Q: A methionine on a helix of the target sits amid the starting nanobody's contacts. The target is a PH domain-containing protein from Halocatena.

Target sequence: MLIWSREINADDIDVWIAALRSEDEESWEVELEPIVRTTLLAMAASDATYTGKDLYRVFHSPVRRRQFISDERDESTVSGRSMIELSMVDESTYSRLASRVLSCFRSSTGHTPSSSHRGGRAS

Starting nanobody: QVQLQESGGGLVQAGGSLRLSCAASGRSISSYRMGWFRQAPGKEREFVATVNSDGSVTVYADFVKGRFTLSRDNAKNMVYLQMNSLKPEDTAVYYCGAIRASSLSFGPESVLYWGQGTQVTVSS

Folding the sequences together gives this model.
């Protein structure tokens, strides 16, 4: 189960990729999986704690993404060396990924933030 | 859809400099990541340098870092590779390539459109 507050770790990566692909499998672009996998691998390998909310923020915000890349860049590790590759990807691709992350959580929770609190879960 | 033509190659002595140009036509390069690759006789084509679509990030292969400078001018549809401190082992055909802006790969397999190549020969 993917939730906003759950810590991202290595065991979650394939679950994340499957969930994001399932939101709109017909329009899934082959280039998206490596981007998601590279990001999640870096998050899972980090000393910092990252959650599903952080994944959204990194994809949605160029400022937060640049900070993430800077924070996790490390020439001595595979995941740290991969950070420069993420900086090469264009903003429209990240925007599409951010939309998938948001839809994934909205779909899986069954709530809208403004109109439905019957389940008692926050988005 | 994108046609690429390299120029600026030639014969130069070791320690010398050359500036390669890549002229694009057919479509704007502003939506592409652009790269330079090279191929020596009997070897596979290898990554030299790449620059993202807006020019804000540039990455170089380790063997040329500090000696080469890659830049792009999207308004003129041009890409440039300034090559300084050239060595005989830099001798190769240099190719300009256009890559999907969404690609993570730096290798030649990611290139959608290739130029014809320009020969660079560095004599000792």

How do they meet?

A: That residue, Met88, touches all three of the binder's CDR loops. CDR3 also reaches the target's Glu31, Asp90 and a largely nonpolar patch around Pro34, Ile35 and Leu86. Numbering is sequential along each chain, not an antibody scheme. All structures and binding changes here are computed, not observed.

Q: What comes of giving the binder isoleucine in place of Arg33, alanine in place of Val57, serine in place of Arg100 and valine in place of Leu104?

A: Predicted affinity falls sharply, and no reliable pose emerges. The original residues touch Met88, Ile84, Glu31 and the nonpolar patch. Shortening all four may leave gaps, but none can be blamed alone.

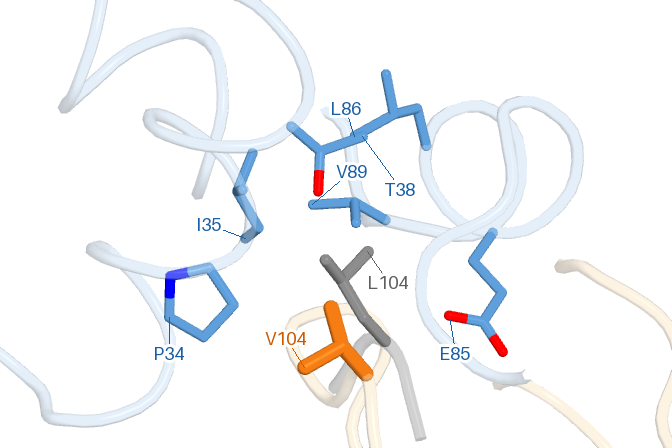
Valine in place of Leu104 near Pro34, Ile35 and Leu86, with the old side chain gray, the new orange and target residues blue. Throughout, dashed lines are the polar contacts of just the one model drawn; the description keeps to bonds found in a majority of the models.

Q: And arginine in place of Asn52?

A: Predicted binding is stronger, making this the best design so far. In CDR2, arginine keeps asparagine's hydrogen bond to the target's Ser87 backbone and its Met88 packing, adding a bond to the Val89 backbone and a salt bridge with Glu91. These apparently outweigh repulsion from the target's nearby Arg65.

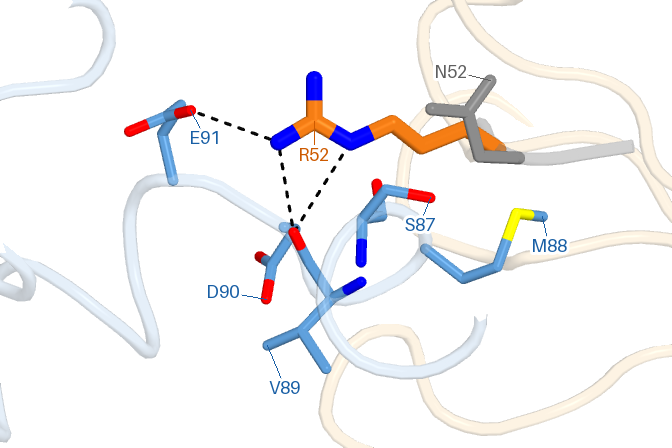
Arginine in place of Asn52, with Ser87, Met88, Val89 and Glu91.

Q: What about tyrosine in place of Arg33, isoleucine in place of Val59, histidine in place of Ser102 and isoleucine in place of Phe106?

A: The modelled interface deteriorates badly, leaving the pose uncertain. Three of the replaced residues rest on Met88, while Ser102 hydrogen-bonds to the target's Glu29. Crowding or lost packing could be responsible.

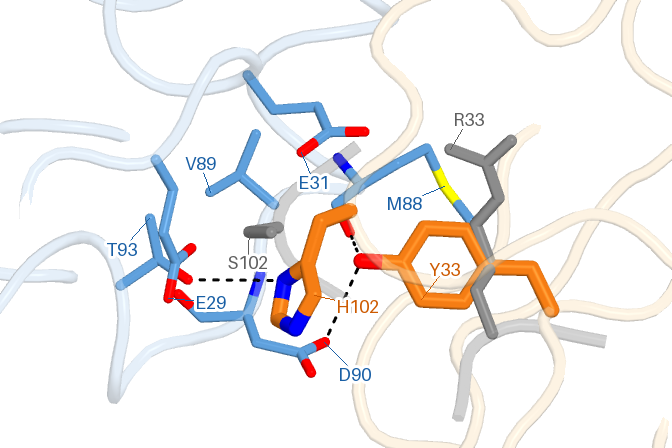
Histidine in place of Ser102 and tyrosine in place of Arg33, with Glu29, Met88 and Thr93.

Q: Glycine in place of Ser102?

A: Predicted affinity holds steady, so serine stays. This CDR3 position loses its Glu29 bond and its packing against the target's Thr93, keeping only glancing contacts. The hydroxyl seems dispensable.

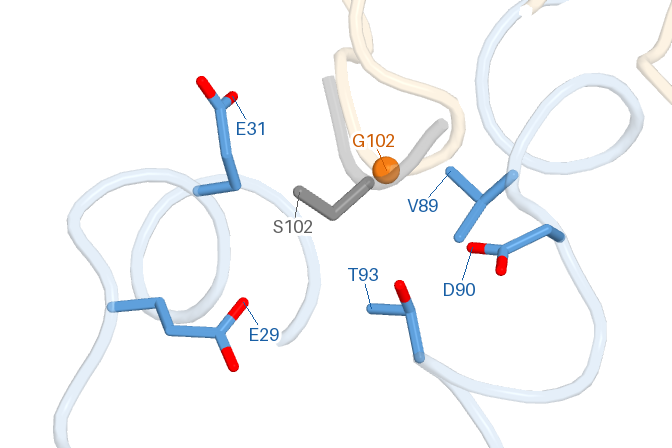
Glycine in place of Ser102, with Glu29, Glu31 and Thr93.

Q: How does glycine fare in place of Ser53?

A: Predicted affinity decreases. Serine only brushes the target's Asp90, and glycine makes no lasting contact. So small a loss explains little; glycine may loosen CDR2.

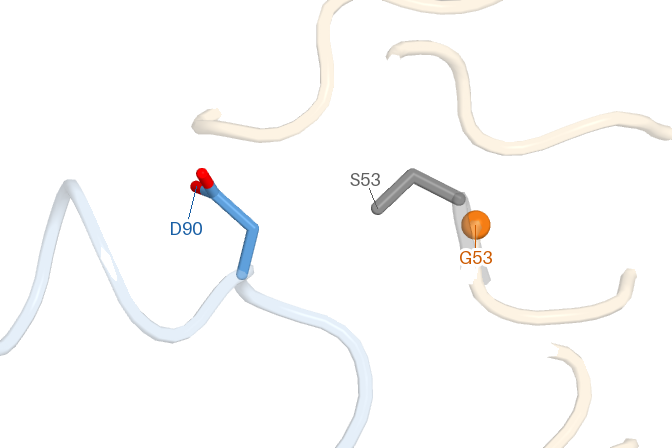
Glycine in place of Ser53, with Asp90.

Q: And alanine in place of Val51?

A: Predicted binding is weaker. Both residues merely graze Met88, so contacts offer no explanation. Valine may support CDR2 from within the nanobody.

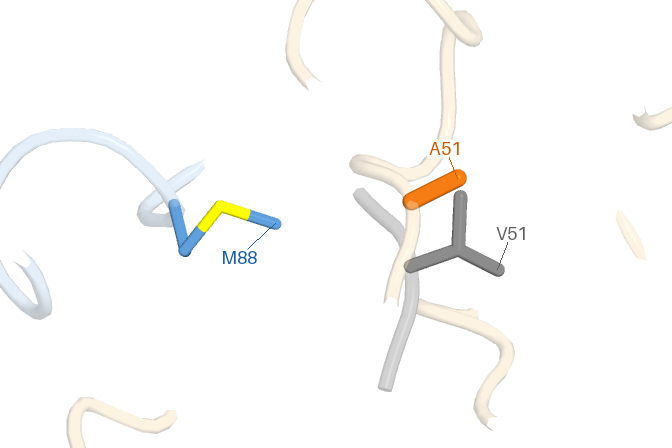
Alanine in place of Val51, with Met88.

Q: What does methionine do in place of Arg33?

A: Predicted affinity rises, and the change joins Arg52 in the best design so far. Both side chains pack from CDR1 against Met88, but an uncharged, flexible one plausibly suits that nonpolar neighbour better.

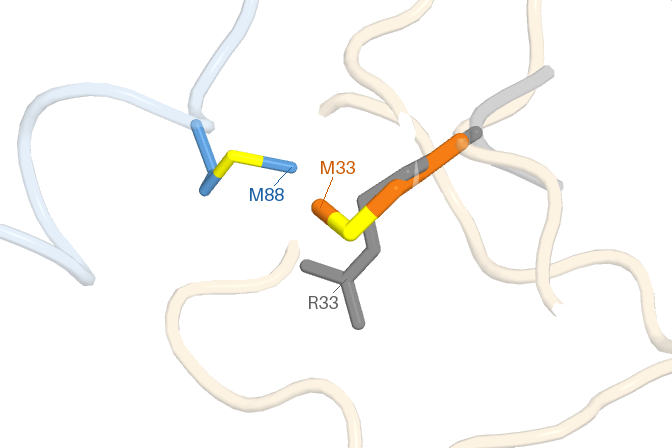
Methionine in place of Arg33, with Met88.

Q: Alanine in place of Ser53?

A: The modelled interface is about as good as before, and serine remains. Alanine brushes Asp90 just as serine does. Given the glycine result, having a small side chain seems to matter more than having a hydroxyl.

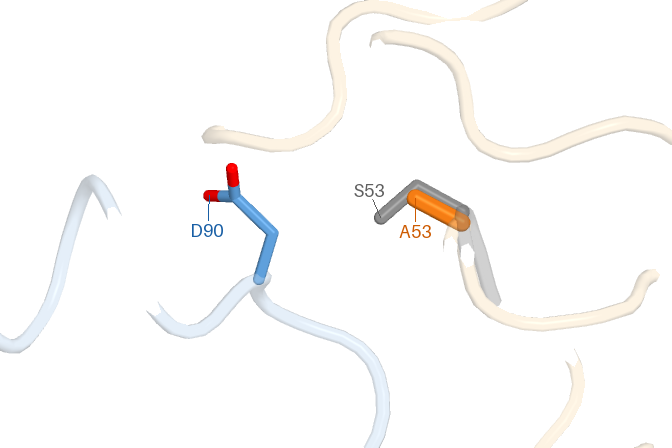
Alanine in place of Ser53, with Asp90.

Q: What follows from lysine in place of Ser102?

A: Predicted affinity falls. Lysine keeps the Thr93 contact, packs against Glu29 and Glu31, and forms a salt bridge with Glu29, while the binder's Phe106 picks up Ile84. Fitting a long, charged side chain here may cost more than those contacts return.

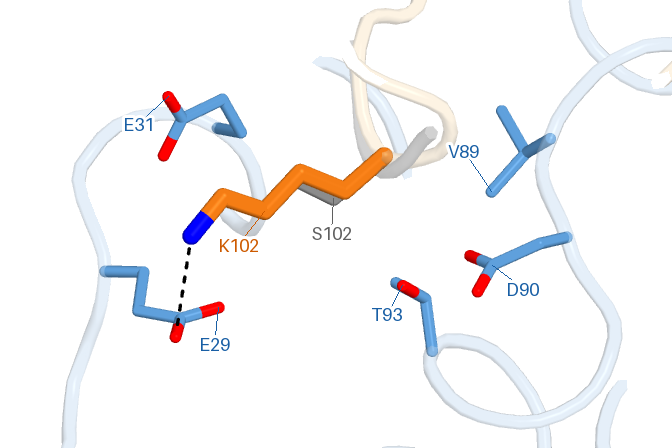
Lysine in place of Ser102, with Glu29, Glu31 and Thr93.

Q: And asparagine in place of Ala101?

A: Predicted binding is far weaker. Both residues pack against Asp90 and share a backbone-to-backbone hydrogen bond with it, so the contacts leave the drop unexplained. Perhaps the larger, polar side chain strains CDR3.

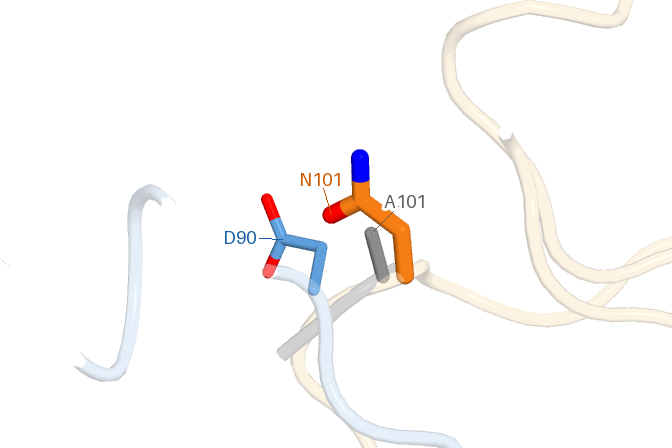
Asparagine in place of Ala101, with Asp90.

Q: Suppose a step combines glycine in place of Arg52, glutamate in place of Ser53, threonine in place of Ala101 and phenylalanine in place of Leu104?

A: Predicted affinity decreases steeply, with no dependable pose. Glycine cannot make the Glu91 salt bridge, glutamate would bring like charge near Asp90, and the CDR3 changes add bulk. Their effects cannot be separated.

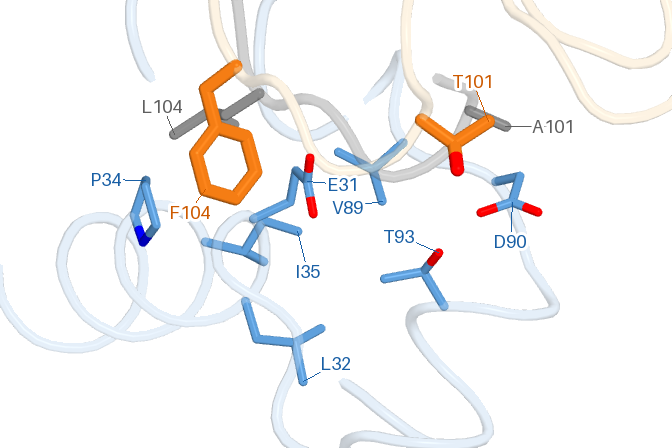
Phenylalanine in place of Leu104 and threonine in place of Ala101, laid onto the earlier pose, with Pro34, Ile35 and Asp90.

Q: What about leucine in place of Val51, asparagine in place of Arg100, methionine in place of Leu104 and tryptophan in place of Phe106?

A: The modelled interface improves, and all four enter the best design so far. Met104 keeps leucine's contacts with Pro34, Ile35, Glu85 and Leu86 and also reaches the target's Thr38. Trp106 covers Ile84 as well as Glu85 and Met88, although the binder's Val59 loses Ile84. Asn100 trades the Glu31 salt bridge for a hydrogen bond and packing, Ser102 gains a bond to Thr93, and Leu51 only grazes Met88, like valine. Fuller packing may help, but no single change can take the credit.

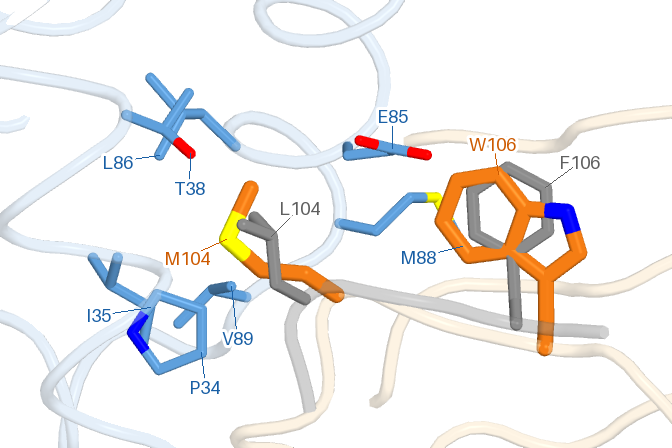
Methionine in place of Leu104 and tryptophan in place of Phe106, with Pro34, Ile35, Thr38, Glu85 and Met88.

Q: Lysine in place of Met104?

A: Predicted affinity falls a long way, and the pose becomes doubtful. Lysine is similar in length but would probably bury a charge against Pro34, Ile35 and Leu86, which nearby Glu85 seems unable to offset.

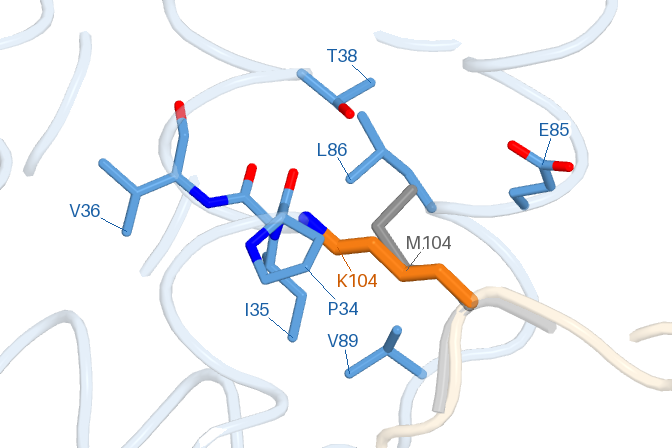
Lysine in place of Met104, laid onto the earlier pose, with Pro34, Ile35, Glu85 and Leu86.

Q: How about tryptophan in place of Thr50, asparagine in place of Ser53, aspartate in place of Asn100 and tyrosine in place of Ser102?

A: Predicted binding is much weaker, without a trustworthy pose. Aspartate would face negatively charged Glu31, and large rings would replace small residues beside Met88 and Thr93. Any of the changes could contribute.

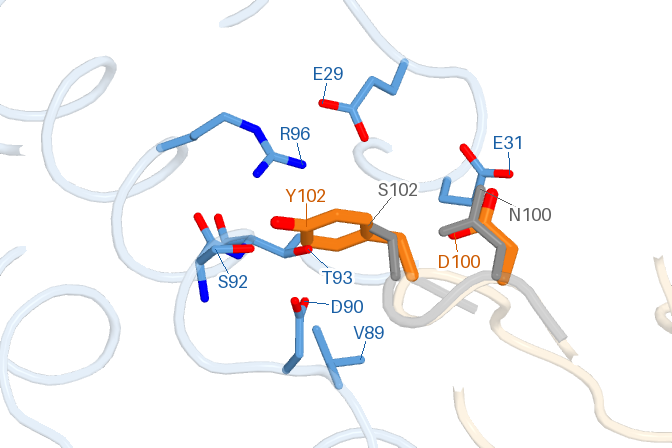
Tyrosine in place of Ser102 and aspartate in place of Asn100, laid onto the earlier pose, with Glu29, Glu31 and Thr93.

Q: And leucine in place of Ser102?

A: Predicted affinity decreases greatly, and no convincing pose forms. Serine fits against Glu31 and bonds to Thr93. With glycine tolerated earlier and lysine unfavorable, limited room in this polar spot is the likely reason.

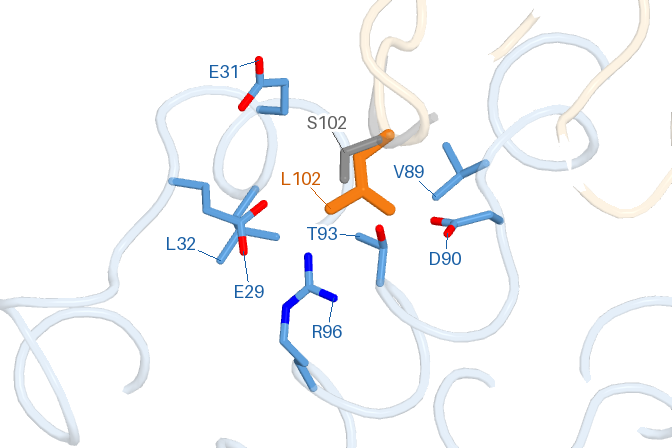
Leucine in place of Ser102, laid onto the earlier pose, with Glu29, Glu31 and Thr93.

Q: Which design is best overall?

A: The one carrying Met33, Leu51, Arg52, Asn100, Met104 and Trp106. Its predicted binding is far stronger than the starting nanobody's, and its interface is modelled with confidence.

Final nanobody: QVQLQESGGGLVQAGGSLRLSCAASGRSISSYMMGWFRQAPGKEREFVATLRSDGSVTVYADFVKGRFTLSRDNAKNMVYLQMNSLKPEDTAVYYCGAINASSMSWGPESVLYWGQGTQVTVSS

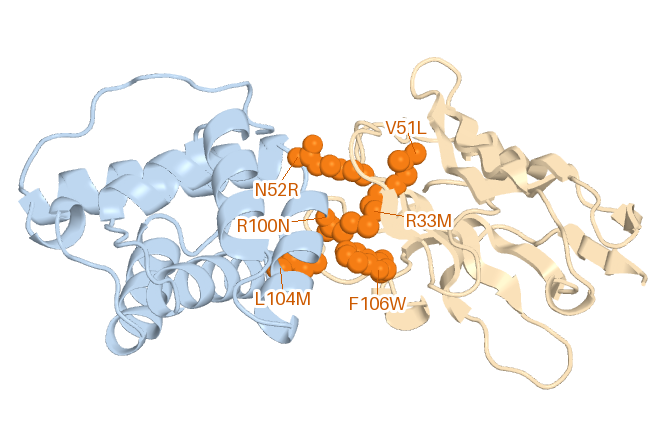
The final complex, target pale blue and binder pale orange, with side chains that differ from the start as orange spheres.

Q: What does this target want from a binder?

A: The predictions favor nonpolar packing around the target's Met88, from the binder's Met33, Val57, Val59 and Trp106, and an uncharged, flexible side chain at binder position 104 against Pro34, Ile35 and Leu86. Polar anchors complete the interface: Arg52 reaching Glu91 and the target's backbone, a hydrogen-bond donor at 100 for Glu31, and Ala101 pairing backbones with Asp90. They favor keeping binder positions 101 and 102 small, and avoiding lysine at 104, glycine at 53 and a shortened side chain at 51.